Side-chain replacements in a nanobody against a CopG family regulator

The target was a CopG family transcriptional regulator from Pseudomonas, possibly a single domain of it.

Target sequence: MAGNSQLEVTLQRAQERVGRVVGALTERDADHFESEAMGYLSALRDEQLLPDGHIDRLMIDLQRARQAWRKRA

Starting nanobody, numbered sequentially along the chain: QVQLVESGGGLVQAGGSLRLSCAASGSTSIYSVMGWYRQAPGKQRELVATITSFGYTNYADSVKGRFTISRDNAKNTVYLQMNSLKPEDTAVYYCRHDLIPRDGVYSYWGQGTQVTVSS

All structures and outcomes here were computed, so every verdict reflects a predicted interface and not a measured affinity.

The first trial made the replacement Arg102Glu in the nanobody's CDR3, where the arginine lay against the target's Arg57 despite their shared positive charge. The variant was predicted to bind more weakly than its parent, the best design up to that point. Glu102 still touched Arg57 and made a backbone hydrogen bond to the target's Arg64, but no salt bridge appeared. Among other shifts, the binder's Tyr31 lost contact with the target's Gly19, and its Val33 and Asp98 stopped resting against the target's Arg72. Those losses may have outweighed any relief of charge repulsion.

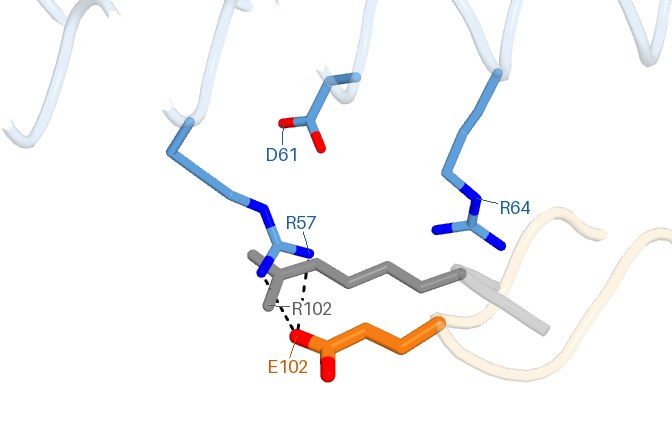
Arg102Glu near the target's Arg57, Asp61 and Arg64, with the old side chain in gray, the new one in orange and target residues in blue. Each close-up shows one of several predicted models, with close polar atoms joined by dashes; the discussion ignores those that don't recur across predictions.

Trial 2 combined Pro101Asp and Arg102Tyr in CDR3. The proline had no lasting contact with the target, while the arginine lay against the target's Arg57. The pair was predicted to impair binding severely. Neither new residue engaged the target consistently, and the binder's Val33 traded the target's Arg72 for Gly23. Losing the proline's rigidity or the Arg57 contact could have been responsible, but the two effects could not be separated.

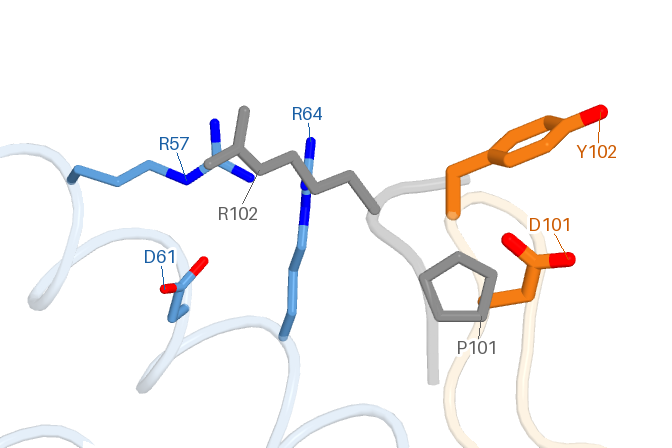
Pro101Asp and Arg102Tyr, shown with the target's Arg57, Asp61 and Arg64.

Trial 3 paired Asn58Asp in CDR2 with Ile100Ala in CDR3. Asn58 had hydrogen-bonded to the backbone of the target's Gly23, and Ile100 had nestled against the target's Val22 and Ala68. This design ranked far worse, and the model could not place it reliably on the target. Aspartate lacks asparagine's hydrogen-bond donor, and alanine fills much less space than isoleucine, so either replacement might have removed an anchor.

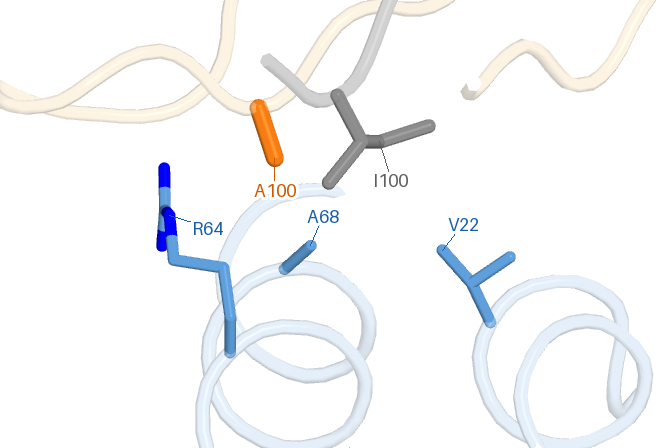
Ile100Ala, overlaid on the parent's pose, with the target's Val22, Arg64 and Ala68.

In trial 4 the replacement was Tyr56Met, at a CDR2 position whose ring touched the target's Arg20, Gly23 and Phe33. Predicted binding was essentially unchanged, and the parent was retained. Methionine reached the same residues, which suggested that a flexible nonpolar chain could stand in for the ring. Elsewhere, the binder's Ile100 gained contact with the target's Arg64, while its Val33 and Asp98 no longer lay against the target's Arg72.

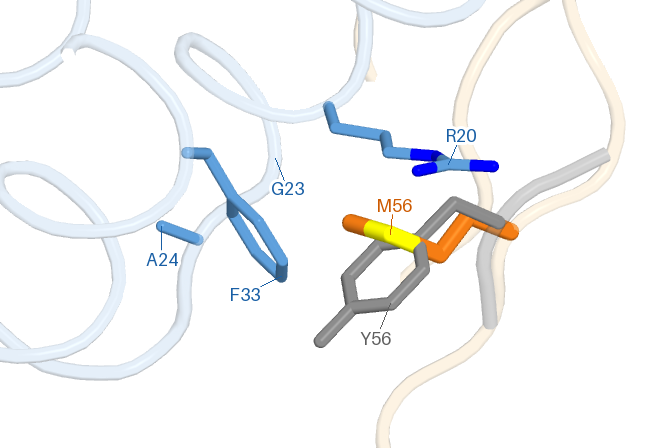
Tyr56Met beside the target's Arg20, Gly23, Ala24 and Phe33.

Trial 5 tested Tyr56Leu, again replacing the ring that met the target's Arg20, Gly23 and Phe33. Leucine was predicted to diminish binding. It kept Arg20 and Phe33 but missed Gly23, and the binder's Ile100 and Val33 shifted as they had with methionine. The shorter, branched chain probably covered this patch less well while offering no polar bond in return.

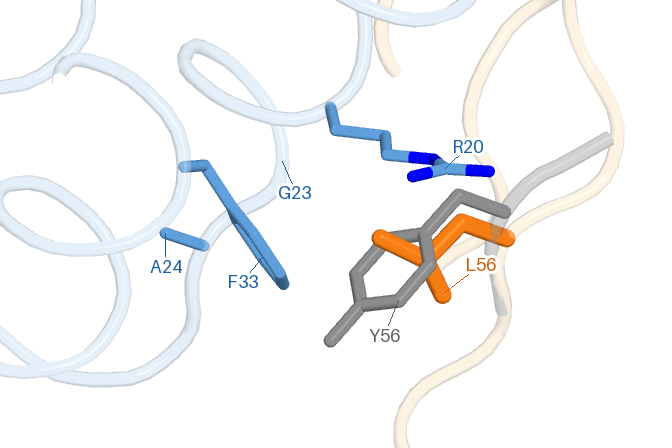
Tyr56Leu beside the target's Arg20, Gly23, Ala24 and Phe33.

Trial 6 turned to CDR1 with Tyr31Phe. The tyrosine sat against the target's Gln15, Val18, Gly19 and Asp61, and hydrogen-bonded to Asp61. The variant ranked worse. Phenylalanine still touched Val18, Gly19 and Asp61, but the hydrogen bond and the Gln15 contact were gone. Since the two side chains differ only by a hydroxyl, that group appeared to matter, most likely as a donor to the carboxylate.

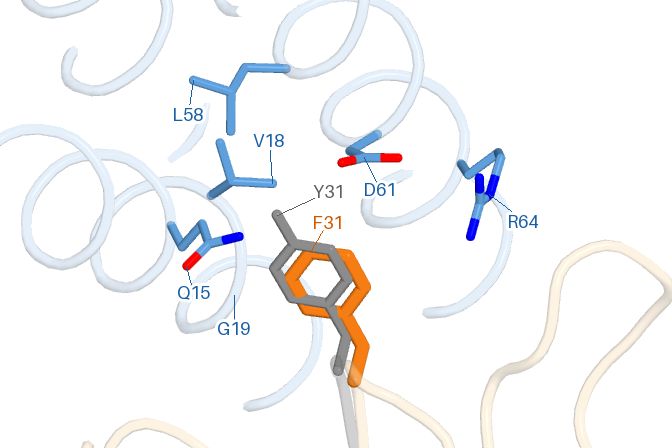
Tyr31Phe among the target's Gln15, Val18, Gly19, Leu58, Asp61 and Arg64.

Trial 7 introduced Phe54Tyr in CDR2, where the ring rested on the target's Gln15 and Glu16. Binding was predicted to weaken. Tyrosine preserved both contacts and added a hydrogen bond to Gln15, so the contacts did not explain the outcome. One possibility was that the new bond failed to repay the cost of drawing polar groups out of water.

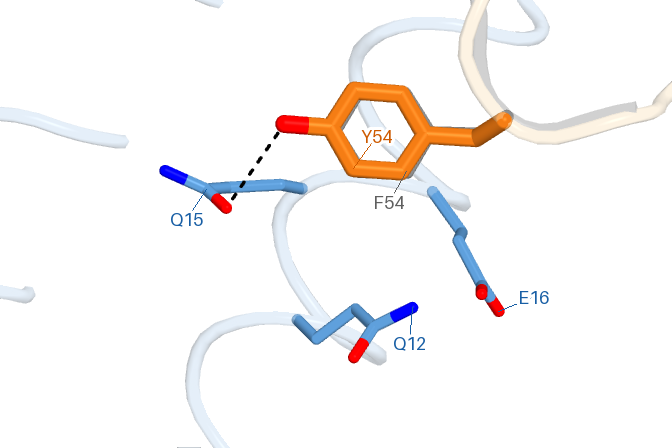
Phe54Tyr with the target's Gln12, Gln15 and Glu16.

Trial 8 made the replacement Tyr56Asn, exchanging the ring that touched the target's Arg20, Gly23 and Phe33. It was predicted to improve binding, and the variant became the parent. Asn56 gave up Gly23 and Phe33, stayed against Arg20, and now touched and hydrogen-bonded to the target's Glu16. The binder's Thr50 also met the target's Gly23 and Leu25, forming a hydrogen bond to the Gly23 backbone. The binder's Val33 and Asp98 drew away from the target's Arg72, breaking the Asp98 salt bridge. A small amide seemed to suit the charged Glu16 and Arg20 surface, and may have let CDR2 settle closer.

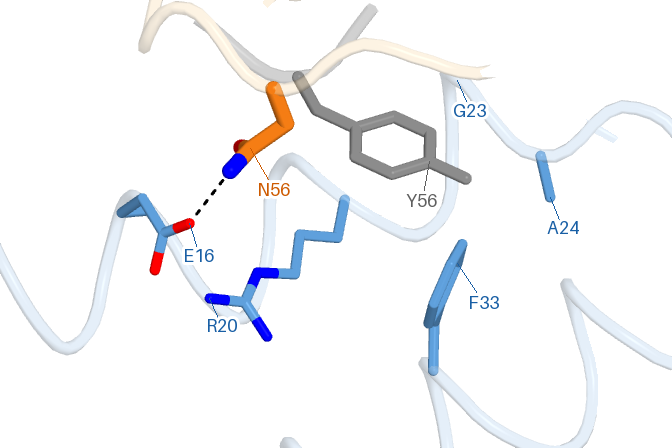
Tyr56Asn with the target's Glu16, Arg20, Gly23, Ala24 and Phe33.

Trial 9 tested Asp98Glu in CDR3, where the aspartate now only grazed the target's Arg72. The new design was predicted to bind more weakly. The longer glutamate did form a salt bridge with Arg72. However, the binder's Arg96 came close to that same positive residue, and its Arg102 lost a backbone hydrogen bond that the parent made to the target's Arg64. The restored ion pair apparently did not make up for these changes.

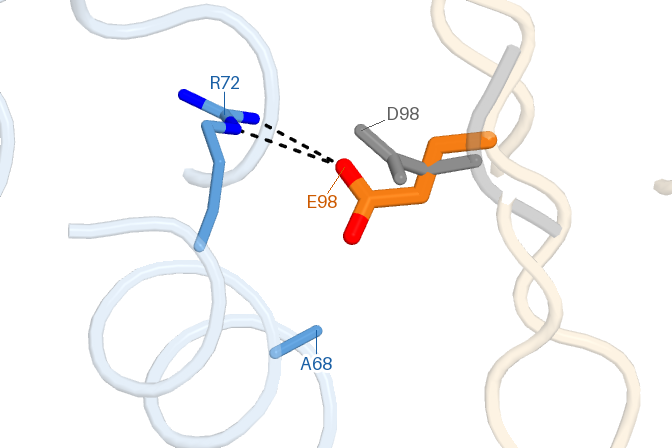
Asp98Glu near the target's Ala68 and Arg72.

In trial 10, Arg96Trp replaced a CDR3 arginine that made only glancing contact with the target's Arg72. This was predicted to boost binding, and it was carried forward alongside Asn56. The tryptophan lay against Arg72. The likely benefit was twofold: a positive charge was removed from the neighborhood of another, and an electron-rich ring, which can interact favorably with arginine's guanidinium group, took its place.

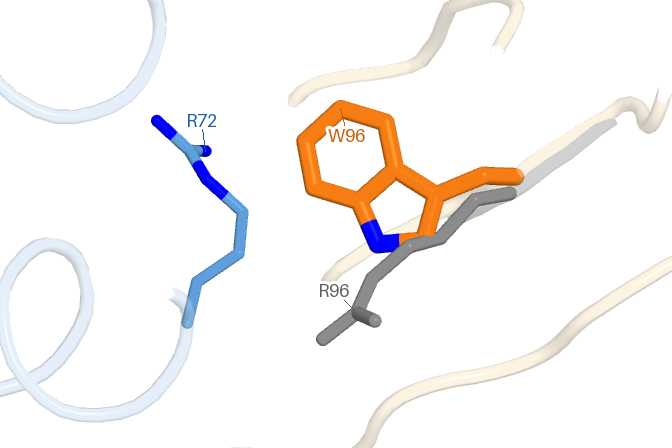
Arg96Trp next to the target's Arg72.

Trial 11 combined Tyr31Arg and Asn58Tyr. Tyr31 had touched the target's Gln15, Val18 and Gly19 and hydrogen-bonded to its Asp61, while Asn58 had bonded to the target's Gly23 backbone and touched its Leu25. Predicted binding fell sharply, and no dependable binding arrangement emerged. Two hydrogen-bonding residues had been exchanged at once for side chains of very different shape, so this trial alone could not assign the loss to either.

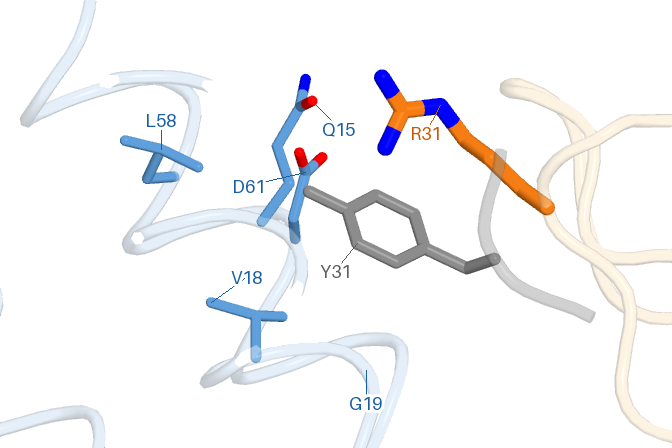
Tyr31Arg, overlaid on the parent's pose, with the target's Gln15, Val18, Gly19, Leu58 and Asp61.

Trial 12 brought together Phe54Tyr and Asn56Phe. In the parent, Phe54 rested on the target's Gln15 and Glu16, and Asn56 touched the target's Arg20 and hydrogen-bonded to Glu16. The combination ranked worse. Tyr54 again bonded to Gln15 and also reached the target's Gln12, and the binder's Ile30 gained contact with Gln15. Phe56 met the target's Arg20 and Phe33 but could not bond to Glu16. That lost bond plausibly contributed, although Phe54Tyr had already been unfavorable by itself.

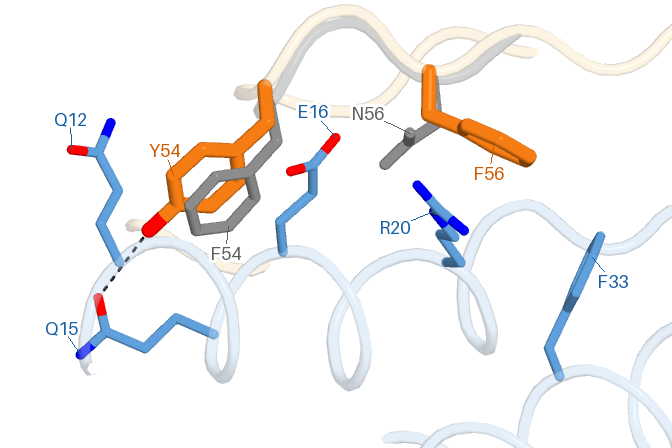
Phe54Tyr and Asn56Phe with the target's Gln12, Gln15, Glu16, Arg20 and Phe33.

Trial 13 made the replacement Pro101Gly in CDR3. In this parent, the proline's backbone accepted a hydrogen bond from the target's Arg64. Glycine was predicted to impair binding. It had no persistent contact with the target, and the binder's Gly104 also lost its backbone bond to Arg64, though the binder's Ile30 picked up the target's Gln15. Proline restricts a backbone and glycine frees it, so the proline had probably held the loop in a shape that presented its carbonyls to the arginine.

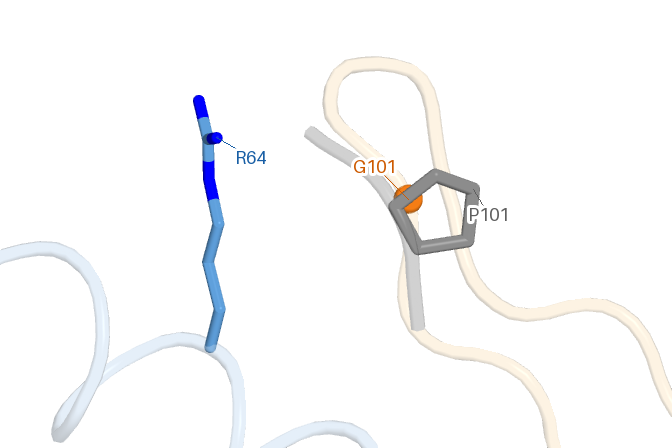
Pro101Gly near the target's Arg64.

Trial 14 paired Met34Phe in CDR1 with Tyr59Leu in CDR2. Met34 made no regular contact with the target, and Tyr59 only brushed the target's Leu25. The variant was predicted to bind more tightly and became the parent, retaining Asn56 and Trp96. Phe34 likewise stayed off the target and Leu59 still only brushed Leu25, so the contacts offered no explanation. An indirect effect on how the loops were supported was conceivable, but neither replacement could be credited individually.

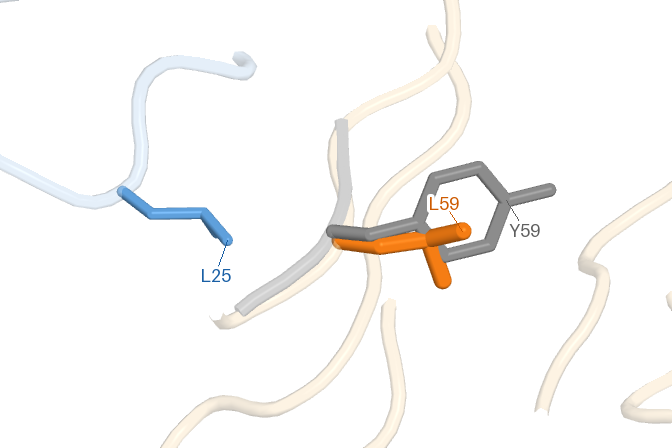
Tyr59Leu near the target's Leu25.

Trial 15 tested Tyr31Arg alone, at the tyrosine that touched the target's Gln15, Val18 and Gly19 and hydrogen-bonded to its Asp61. It was predicted to diminish binding greatly. Arg31 formed a salt bridge with Asp61 but lost Gln15, Val18 and Gly19, although the binder's Ile30 now touched Gln15. Complementary charge seemed a poor substitute for a flat ring lying over the helix surface. This replacement could therefore have accounted for much of the loss in trial 11.

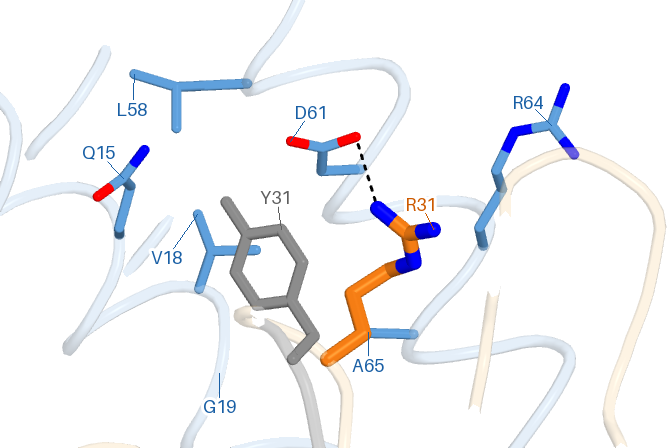
Tyr31Arg among the target's Gln15, Val18, Gly19, Leu58, Asp61, Arg64 and Ala65.

Trial 16 put Tyr31Glu at the same site, where the ring covered the target's Gln15, Val18 and Gly19 and the hydroxyl bonded to its Asp61. This variant ranked far worse than the parent. Glu31 made a salt bridge with the target's Arg64, but sat against the similarly charged Asp61 and gave up the ring's other contacts. The binder's Asn56 also lost its hold on the target's Glu16. With both charges faring badly and phenylalanine costing less, the ring appeared to be the main requirement, with the hydroxyl adding to it.

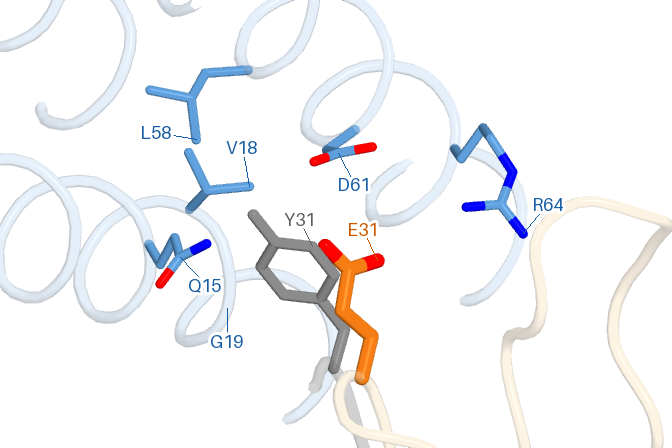
Tyr31Glu among the target's Gln15, Val18, Gly19, Leu58, Asp61 and Arg64.

The best design overall was the one from trial 14, carrying Met34Phe, Tyr56Asn, Tyr59Leu and Arg96Trp. It ranked far better than the starting nanobody, and its interface was predicted with confidence.

Final sequence: QVQLVESGGGLVQAGGSLRLSCAASGSTSIYSVFGWYRQAPGKQRELVATITSFGNTNLADSVKGRFTISRDNAKNTVYLQMNSLKPEDTAVYYCWHDLIPRDGVYSYWGQGTQVTVSS

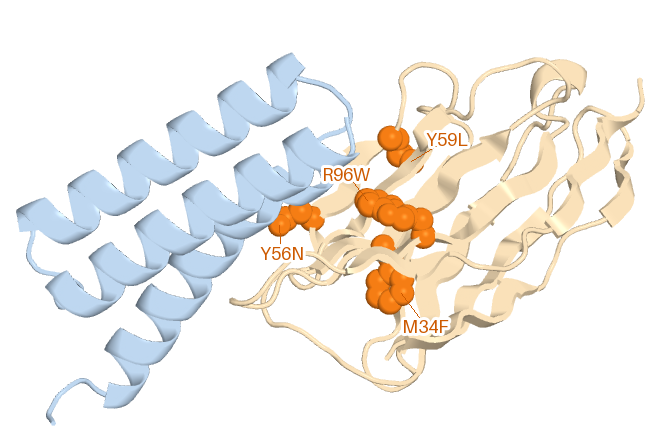
The whole final complex, with the target in pale blue, the binder in pale orange and side chains that differ from the start as orange spheres.

Taken together, the predictions favored a binder with tyrosine at position 31, its ring over the target's Gln15, Val18 and Gly19 and its hydroxyl on Asp61. In CDR2 they favored phenylalanine at 54 against the target's Gln15 and Glu16, and a small amide at 56 that could bond to Glu16. The binder's Thr50 and Asn58 bonded to the target's Gly23 backbone and, with framework Leu47, surrounded the target's Leu25. In CDR3 the predictions favored tryptophan at 96 against the target's Arg72, and proline at 101 to help present the backbone to the target's Arg64. The binder's Val33, Ile100 and Val105 supplied nonpolar cover for the target's Val22 and Ala68, though these positions, like 50 and 58, were never varied alone. Phe34 and Leu59 were supported only as a pair.

The predictions disfavored a charge at binder position 31, an added hydroxyl at 54, leucine at 56, glycine at 101, and glutamate at 98 or 102, even though Arg102 remained beside the target's Arg57. On this target, a new salt bridge or hydrogen bond was not enough to improve predicted binding, particularly when it came at the expense of ring contacts or existing backbone bonds.